The target is a response regulator.

Target sequence: MPYRVLIVEDEIIVATEIEYVIEEMGYESVGIAADQKSALAHATQADIALVDLNLRDGPTGINIGKILAQTHGVTVAFLTANPSQLGDGVAGALGVMPKPATERDIRELMEYAAARRRAADARPPRRLRAFSSNDASLA

Starting binder sequence: MSFEEAMNDFMVRLAQRYKELGYDDVSEESIKRLLYRLAKRMIKRSGDDHDDDDTDEEVERFFEAFLELYRQQ

Structure prediction before any mutation:
Amino acid sequence: MPYRVLIVEDEIIVATEIEYVIEEMGYESVGIAADQKSALAHATQADIALVDLNLRDGPTGINIGKILAQTHGVTVAFLTANPSQLGDGVAGALGVMPKPATERDIRELMEYAAARRRAADARPPRRLRAFSSNDASLA
Amino acid sequence: MSFEEAMNDFMVRLAQRYKELGYDDVSEESIKRLLYRLAKRMIKRSGDDHDDDDTDEEVERFFEAFLELYRQQ
Repeated sequence: MPYRVLIVEDEIIVATEIEYVIEEMGYESVGIAADQKSALAHATQADIALVDLNLRDGPTGINIGKILAQTHGVTVAFLTANPSQLGDGVAGALGVMPKPATERDIRELMEYAAARRRAADARPPRRLRAFSSNDASLA
Repeated sequence: MSFEEAMNDFMVRLAQRYKELGYDDVSEESIKRLLYRLAKRMIKRSGDDHDDDDTDEEVERFFEAFLELYRQQ
């Protein structure tokens, strides 16, 4: 079964493009969520989540990412125009990549997220600011 | 999958996502720019031979189809 991917993004054009890329790679899209309620409704169906910080219901992305990673065991990466809002990072999440992201950026991020789910040794993409204290690949 | 099949599939999906997420903000420029970028990628992948003028005409046609699907929902 392919990894199931949740896209948490309120810009529908961006979200649809990301969905297309991950499906081309062979992943399954769980759906697109534009706010916290919708994102958390998909939590038990997702293996990997790509999460923006500023959504239709405000700047709820940090909390969404925390809950997905820490409560549901989802492999979370943030993808946002405002990466500095994450400061030193979020425990349990992989890191943050700035928007705009190219197709190559999304492919590299997905490969890294999948490797981390397998506990495989992998380097984070150059454009990902990895959150270091919980990075299993450093062990 | 041919260029026309791939673009049609994507346009239908985009219209569905607009309905599912409840957006009514249709930015013609943003959607056409995305469709153009995707069209160039699909032409390269499928091997169809289109020039830039043909691609622009195709994007206009697909955008009009998207609007029709969006309005029907």

All structures and effects described here are computed predictions, and none comes from a binding measurement.

## Mutant 1: R17F/L21I/R41T

The predicted effect of R17F/L21I/R41T on the starting binder is negative. The mutant exchanges two arginines for uncharged residues and puts a β-branched side chain in place of a leucine in helix 1. Neither sequence settles into a reliable position on the target, so contacts cannot explain the result. The starting design remains the parent sequence, the best so far and the basis for the next mutant.

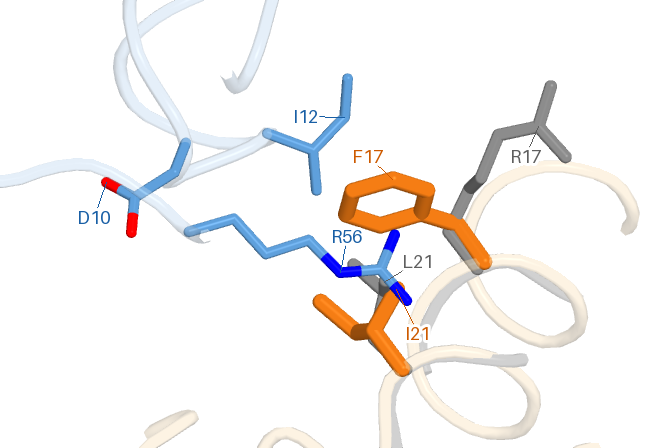
R17F and L21I with target D10, I12 and R56, the old binder laid onto the new pose; old side chains are gray, new ones orange and target residues blue. Throughout, dashed lines are the polar contacts of just the one model drawn; a bond that most other predictions lack is treated as absent in the text.

## Mutant 2: M42Q

M42Q leaves the modelled interaction essentially unchanged. The glutamine, in binder helix 2, hydrogen-bonds to target Y20, whereas the methionine has no dependable placement to compare with. An amide is a reasonable partner for a tyrosine, but it brings no clear advantage here, and M42 stays.

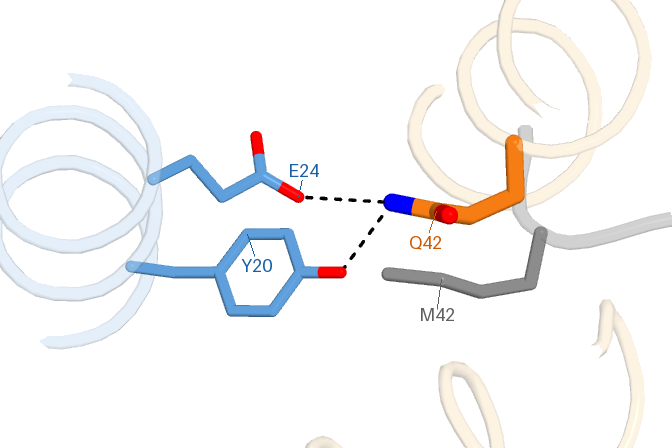
M42Q with target Y20 and E24.

## Mutant 3: R13K/M42R/R45E

R13K/M42R/R45E gives a predicted loss. Helix 1 keeps a positive charge at position 13, while helix 2 acquires one at 42 and has its charge reversed at 45. The binder's position is uncertain both before and after, so the loss cannot be traced to any contact or single substitution. All three are dropped.

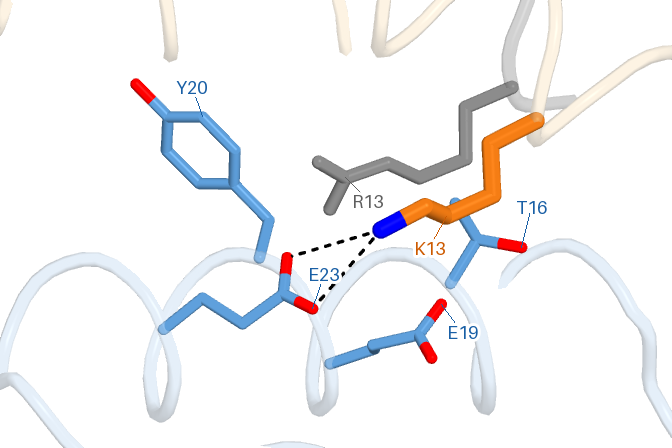
R13K with target T16, E19, Y20 and E23.

## Mutant 4: L21Y/L34H/R37K

With L21Y/L34H/R37K, the prediction is about level with that for the parent sequence. In binder helix 1, Y21 lies against target I12 and I32, hydrogen-bonds to the backbone of I32, and uses its own backbone to bond to target R56. In helix 2, H34 rests on target I13, while K37 finds no lasting partner. The rings can evidently be accommodated beside these isoleucines, but the set does no better than the poorly placed parent sequence and is not kept.

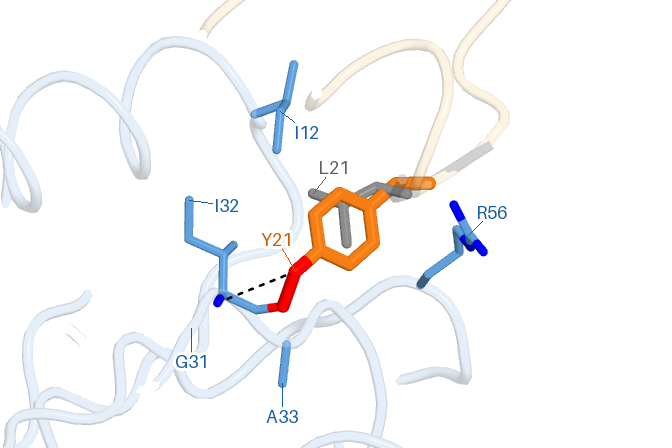
L21Y with target I12, G31, I32, A33 and R56.

## Mutant 5: R13Y/G22K/I31V

The modelled interaction gets weaker with R13Y/G22K/I31V. These substitutions replace a charge in helix 1 with an aromatic ring, remove a flexible loop glycine and shorten a hydrophobic side chain in helix 2. The binder still lacks a well-defined position on the target, which leaves the cause open. The parent sequence is unchanged.

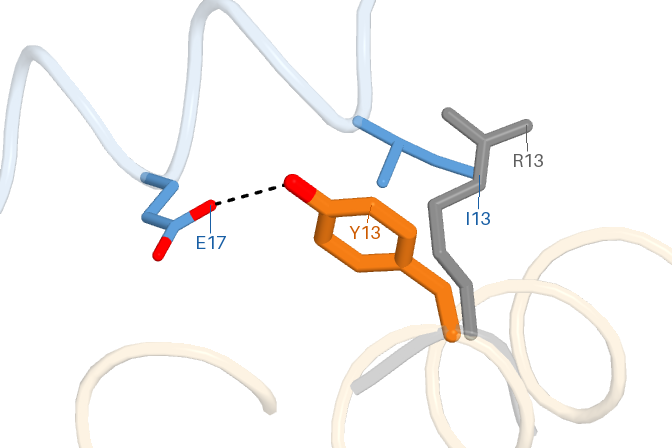
R13Y with target I13 and E17, the old binder laid onto the new pose.

## Mutant 6: M1P/L38M

M1P/L38M produces a predicted gain. The binder now has a defined position, in which M38 of helix 2 sits against target Y20. P1, at the N-terminus, makes no persistent contact with the target.

Methionine is unbranched and flexible, and its sulfur interacts well with aromatic rings, so it may fit the tyrosine better than leucine does. That makes L38M a plausible source of the gain, though neither substitution is tested alone. Both enter the parent sequence.

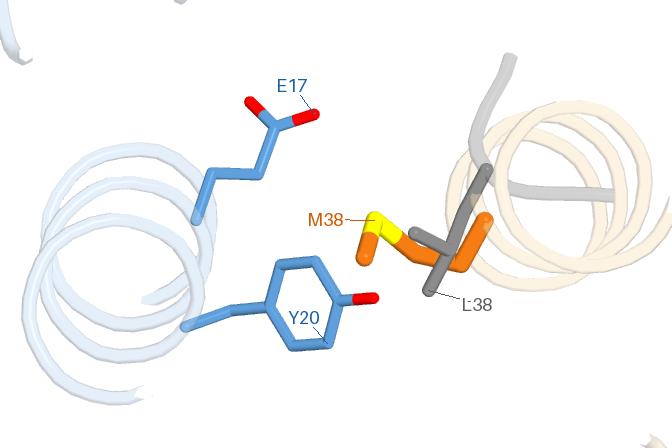
L38M with target E17 and Y20.

## Mutant 7: R17N

For R17N, the predicted effect is positive. The original arginine, in binder helix 1, lies across target I12 and I32 and forms a salt bridge with target E19. Asparagine gives up the salt bridge and the I12 contact, but stays against I32 and hydrogen-bonds to target T16 and E19.

A short amide that can both donate and accept hydrogen bonds seems to suit this partly polar spot better than a long, mobile cation. A salt bridge is therefore not always the best use of a position near a glutamate. N17 is carried forward.

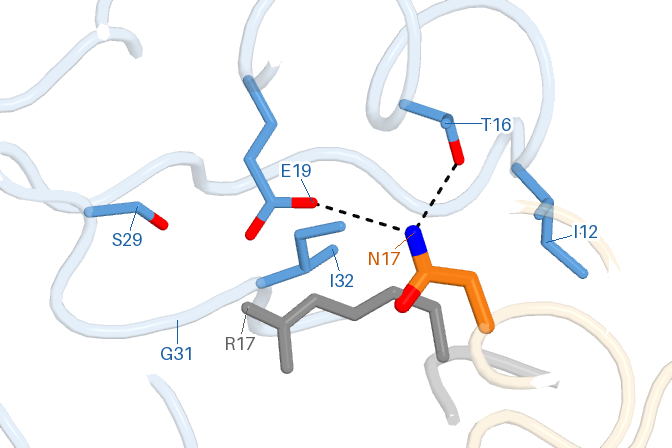
R17N with target I12, T16, E19, S29, G31 and I32.

## Mutant 8: L34F

L34F comes out as a predicted loss. Both leucine and phenylalanine at this helix 2 position contact target I13 and E17. Elsewhere, binder R13 picks up a contact with target T16, binder L14 one with target I13, and binder R45 a hydrogen bond to target Y20.

The contacts alone do not account for the loss. The larger, rigid ring may fit less comfortably and shift the neighboring side chains. The parent sequence keeps L34.

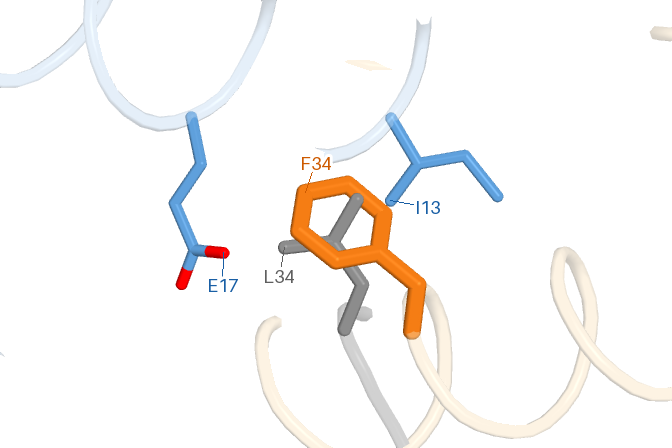
L34F with target I13 and E17.

## Mutant 9: L34N

The modelled interaction gets much weaker with L34N. Asparagine still touches target I13, and a hydrogen bond to target E17 replaces the leucine's packing against that residue. New contacts also form between binder F10 and target E17, and between binder R13 and target T16.

The hydrogen bond probably cannot make up for the lost nonpolar surface and the cost of shielding an amide from water. Asparagine is also a poorer helix former. Together with L34F, this suggests that both shape and hydrophobicity matter at position 34, and leucine is retained.

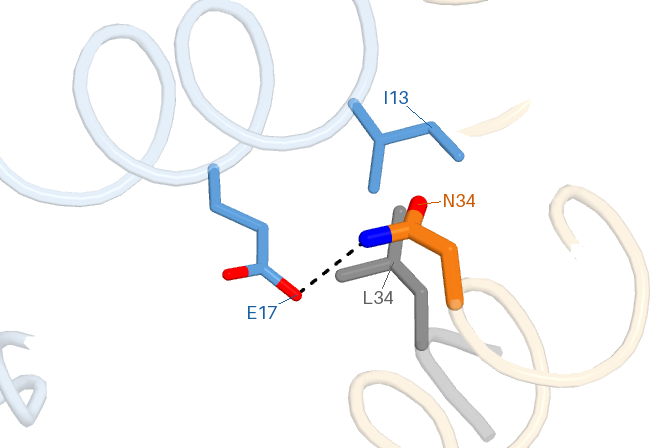
L34N with target I13 and E17.

## Mutant 10: S30A/I43A/E57A

S30A/I43A/E57A strengthens the modelled interaction. Position 30, in binder helix 2, only grazes target I13, whether as serine or alanine. Position 43 in the same helix and position 57 in helix 3 have no consistent target contact before or after.

The interface offers no direct explanation. Alanine favors helices, so the benefit may come through the binder's own fold, but the three contributions cannot be separated. All three alanines join the parent sequence.

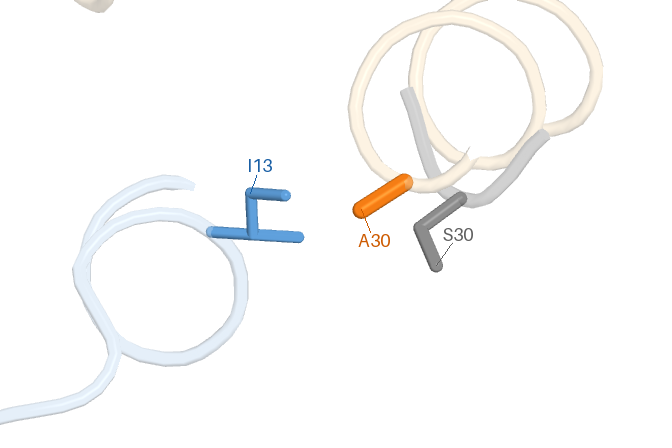
S30A with target I13.

## Mutant 11: F10L/L21H

The predicted effect of F10L/L21H, both in binder helix 1, is negative. F10 spans target T16 and Y20, whereas the smaller leucine reaches only Y20. H21 stays against target I12 and I32, but the backbone hydrogen bond that L21 makes to target R56 disappears. Binder R45 also loses its packing against target E24, while binder R13, Y18 and Y23 gain contacts with target T16, I13 and A34, respectively.

Reduced coverage at position 10 or a polar ring beside two isoleucines could each be responsible. Neither substitution is adopted.

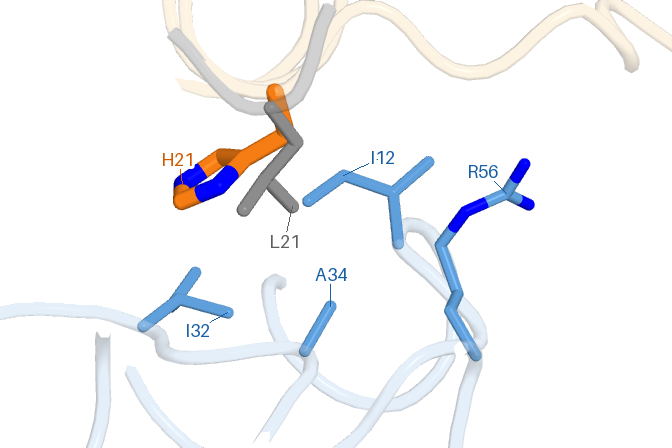
L21H with target I12, I32, A34 and R56.

## Mutant 12: L21H/D24T/M42I

A predicted loss follows from L21H/D24T/M42I. This time H21 preserves the leucine's contacts with target I12, I32 and R56, and adds a hydrogen bond to the backbone of I32. Binder loop position 24 has no stable target partner as either residue, and I42 meets target Y20 as M42 does.

No missing contact explains the result. Both mutants containing H21 fare worse, which hints that leucine suits this nonpolar patch better, although each carries other substitutions. Here the β-branched I42 could also fit the tyrosine less well. The parent sequence stands.

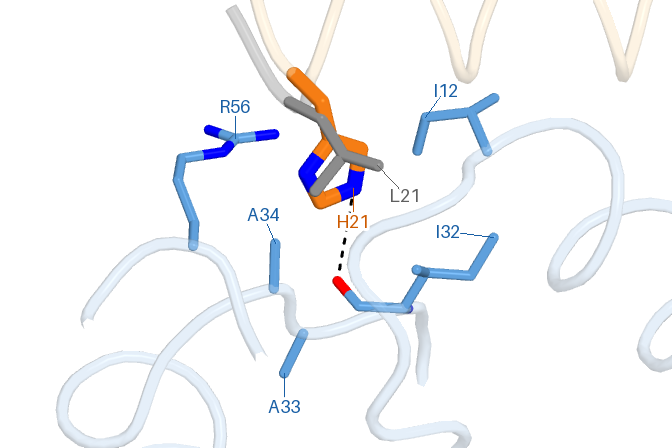
L21H with target I12, I32, A33, A34 and R56.

## Mutant 13: Y23W/L34K/R45T

Y23W/L34K/R45T causes a large predicted loss. The binder no longer holds a reliable position, and all three replaced residues have interface roles in the parent sequence. Y23, in a loop, hydrogen-bonds to the backbone of target D10 and lies against target I12 and R56. L34 covers target I13 and E17. R45 forms salt bridges with target E24 and E103 and hydrogen-bonds to target Y20, despite sitting near the like charge of target R107.

Tryptophan lacks the tyrosine hydroxyl, lysine brings a charge next to an isoleucine, and threonine has neither the reach nor the charge of arginine. Any of these could contribute, and none is kept.

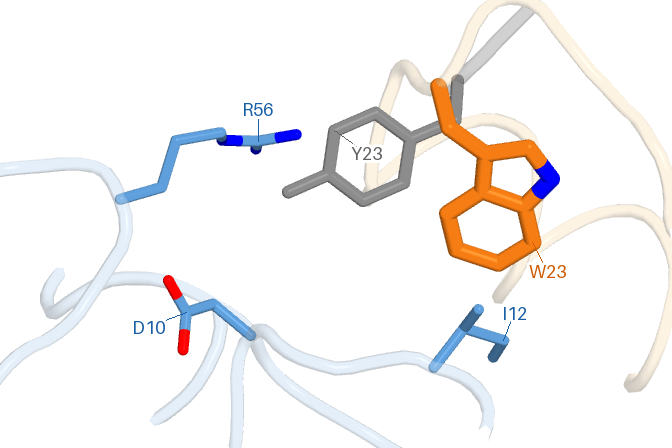
Y23W with target D10, I12 and R56.

## Mutant 14: R13K/M38R

With R13K/M38R, the predicted effect is strongly negative. Binder R13 forms salt bridges with target E19 and E23. Lysine keeps only the one to E23, although it lies along target T16, E19 and Y20. R38 still contacts target Y20, but nearby binder R41 loses its salt bridge to target E17 and its packing against E103, and binder R45 no longer rests on target E24. Binder F10, L14 and Y23 gain contacts with target E17, I13 and R56, respectively.

Arginine's broad guanidinium group may span the two glutamates better than lysine can, and an extra charge at 38 may disturb the neighboring arginines. The two effects cannot be separated, and both substitutions are discarded.

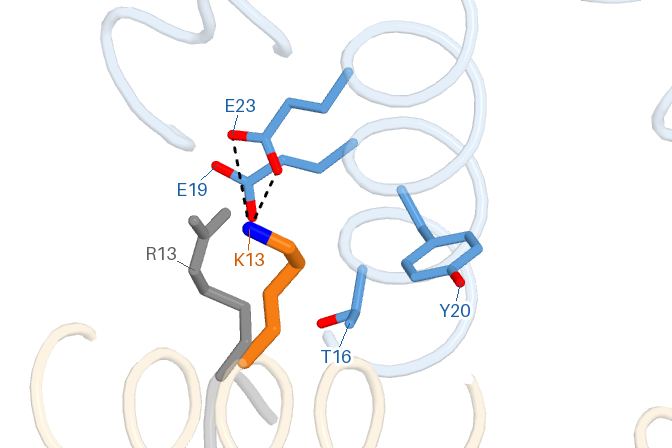
R13K with target T16, E19, Y20 and E23.

## Mutant 15: L34F/R41E/R45N

The modelled interaction is far weaker for L34F/R41E/R45N, all in binder helix 2. F34 keeps the contacts with target I13 and E17, but neither E41 nor N45 engages the target consistently. This removes the salt bridges from R41 to target E17 and E103, those from R45 to target E24 and E103, and the contacts of both with target Y20. Binder R13 also slips from target E19 toward Y20, and binder L21 loses its backbone bond to target R56. New contacts from binder F10 and L14 do not compensate.

L34F alone gives a smaller loss in an earlier parent sequence, so the arginine replacements probably add to the damage. A glutamate facing this acidic surface is likely to be repelled. The mutant is set aside.

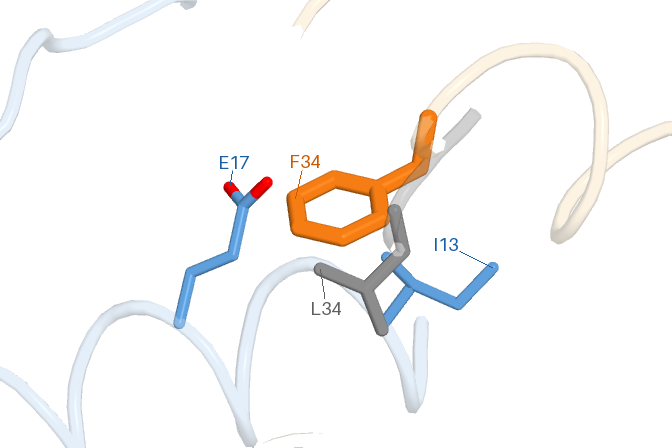
L34F with target I13 and E17.

## Mutant 16: T55I

T55I is neutral in the prediction. Neither threonine nor isoleucine at this position in binder helix 3 makes a sustained target contact, so the extra hydrophobicity has no apparent partner on the target. T55 remains.

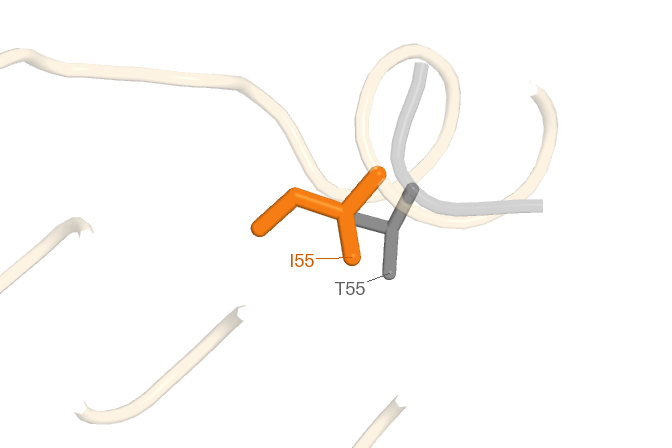
T55I, with no target residue close enough to be drawn.

## Final design

The best design overall is mutant 10, which carries M1P/R17N/S30A/L38M/I43A/E57A relative to the start. It shows a large predicted gain over the starting binder, and its interface is modelled with confidence.

Final binder sequence: PSFEEAMNDFMVRLAQNYKELGYDDVSEEAIKRLLYRMAKRMAKRSGDDHDDDDTDAEVERFFEAFLELYRQQ

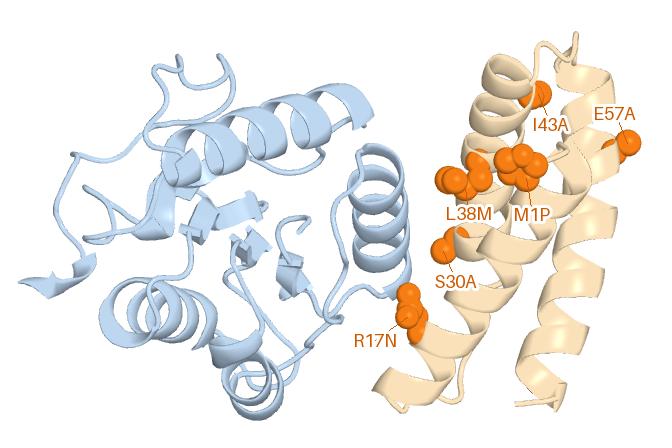
The final complex, with the target in pale blue, the binder in pale orange and side chains that differ from the start as orange spheres.

## What the target wants

The predictions favor nonpolar cover for target I12, I13 and I32. Binder Y18 and L21 lie against I12, L21 also meets I32, and binder I31 and L34 meet I13. Binder Y23 adds a ring against target I12 and R56 and a hydrogen bond to the backbone of D10. Position 34 has the most direct evidence, with leucine preferred over both a larger aromatic and a small amide.

Target Y20 is surrounded by binder F10, M38 and M42, pointing to aromatic or flexible hydrophobic side chains there, while binder F10 and L14 cover target T16. At binder position 17, a short amide that hydrogen-bonds to target T16 and E19 is favored over arginine.

The target's glutamates are matched by binder arginines: R13 with E19 and E23, R37 with E17, R41 with E17 and E103, and R45 with E24 and E103. The predictions argue against shortening or reversing the charged side chains at 41 and 45, and against lysine at 13, histidine at 21 or arginine at 38, although this evidence comes from combined substitutions. They also discourage trading a well-fitted hydrophobic side chain for an extra hydrogen bond, since more contacts need not mean a stronger modelled interaction.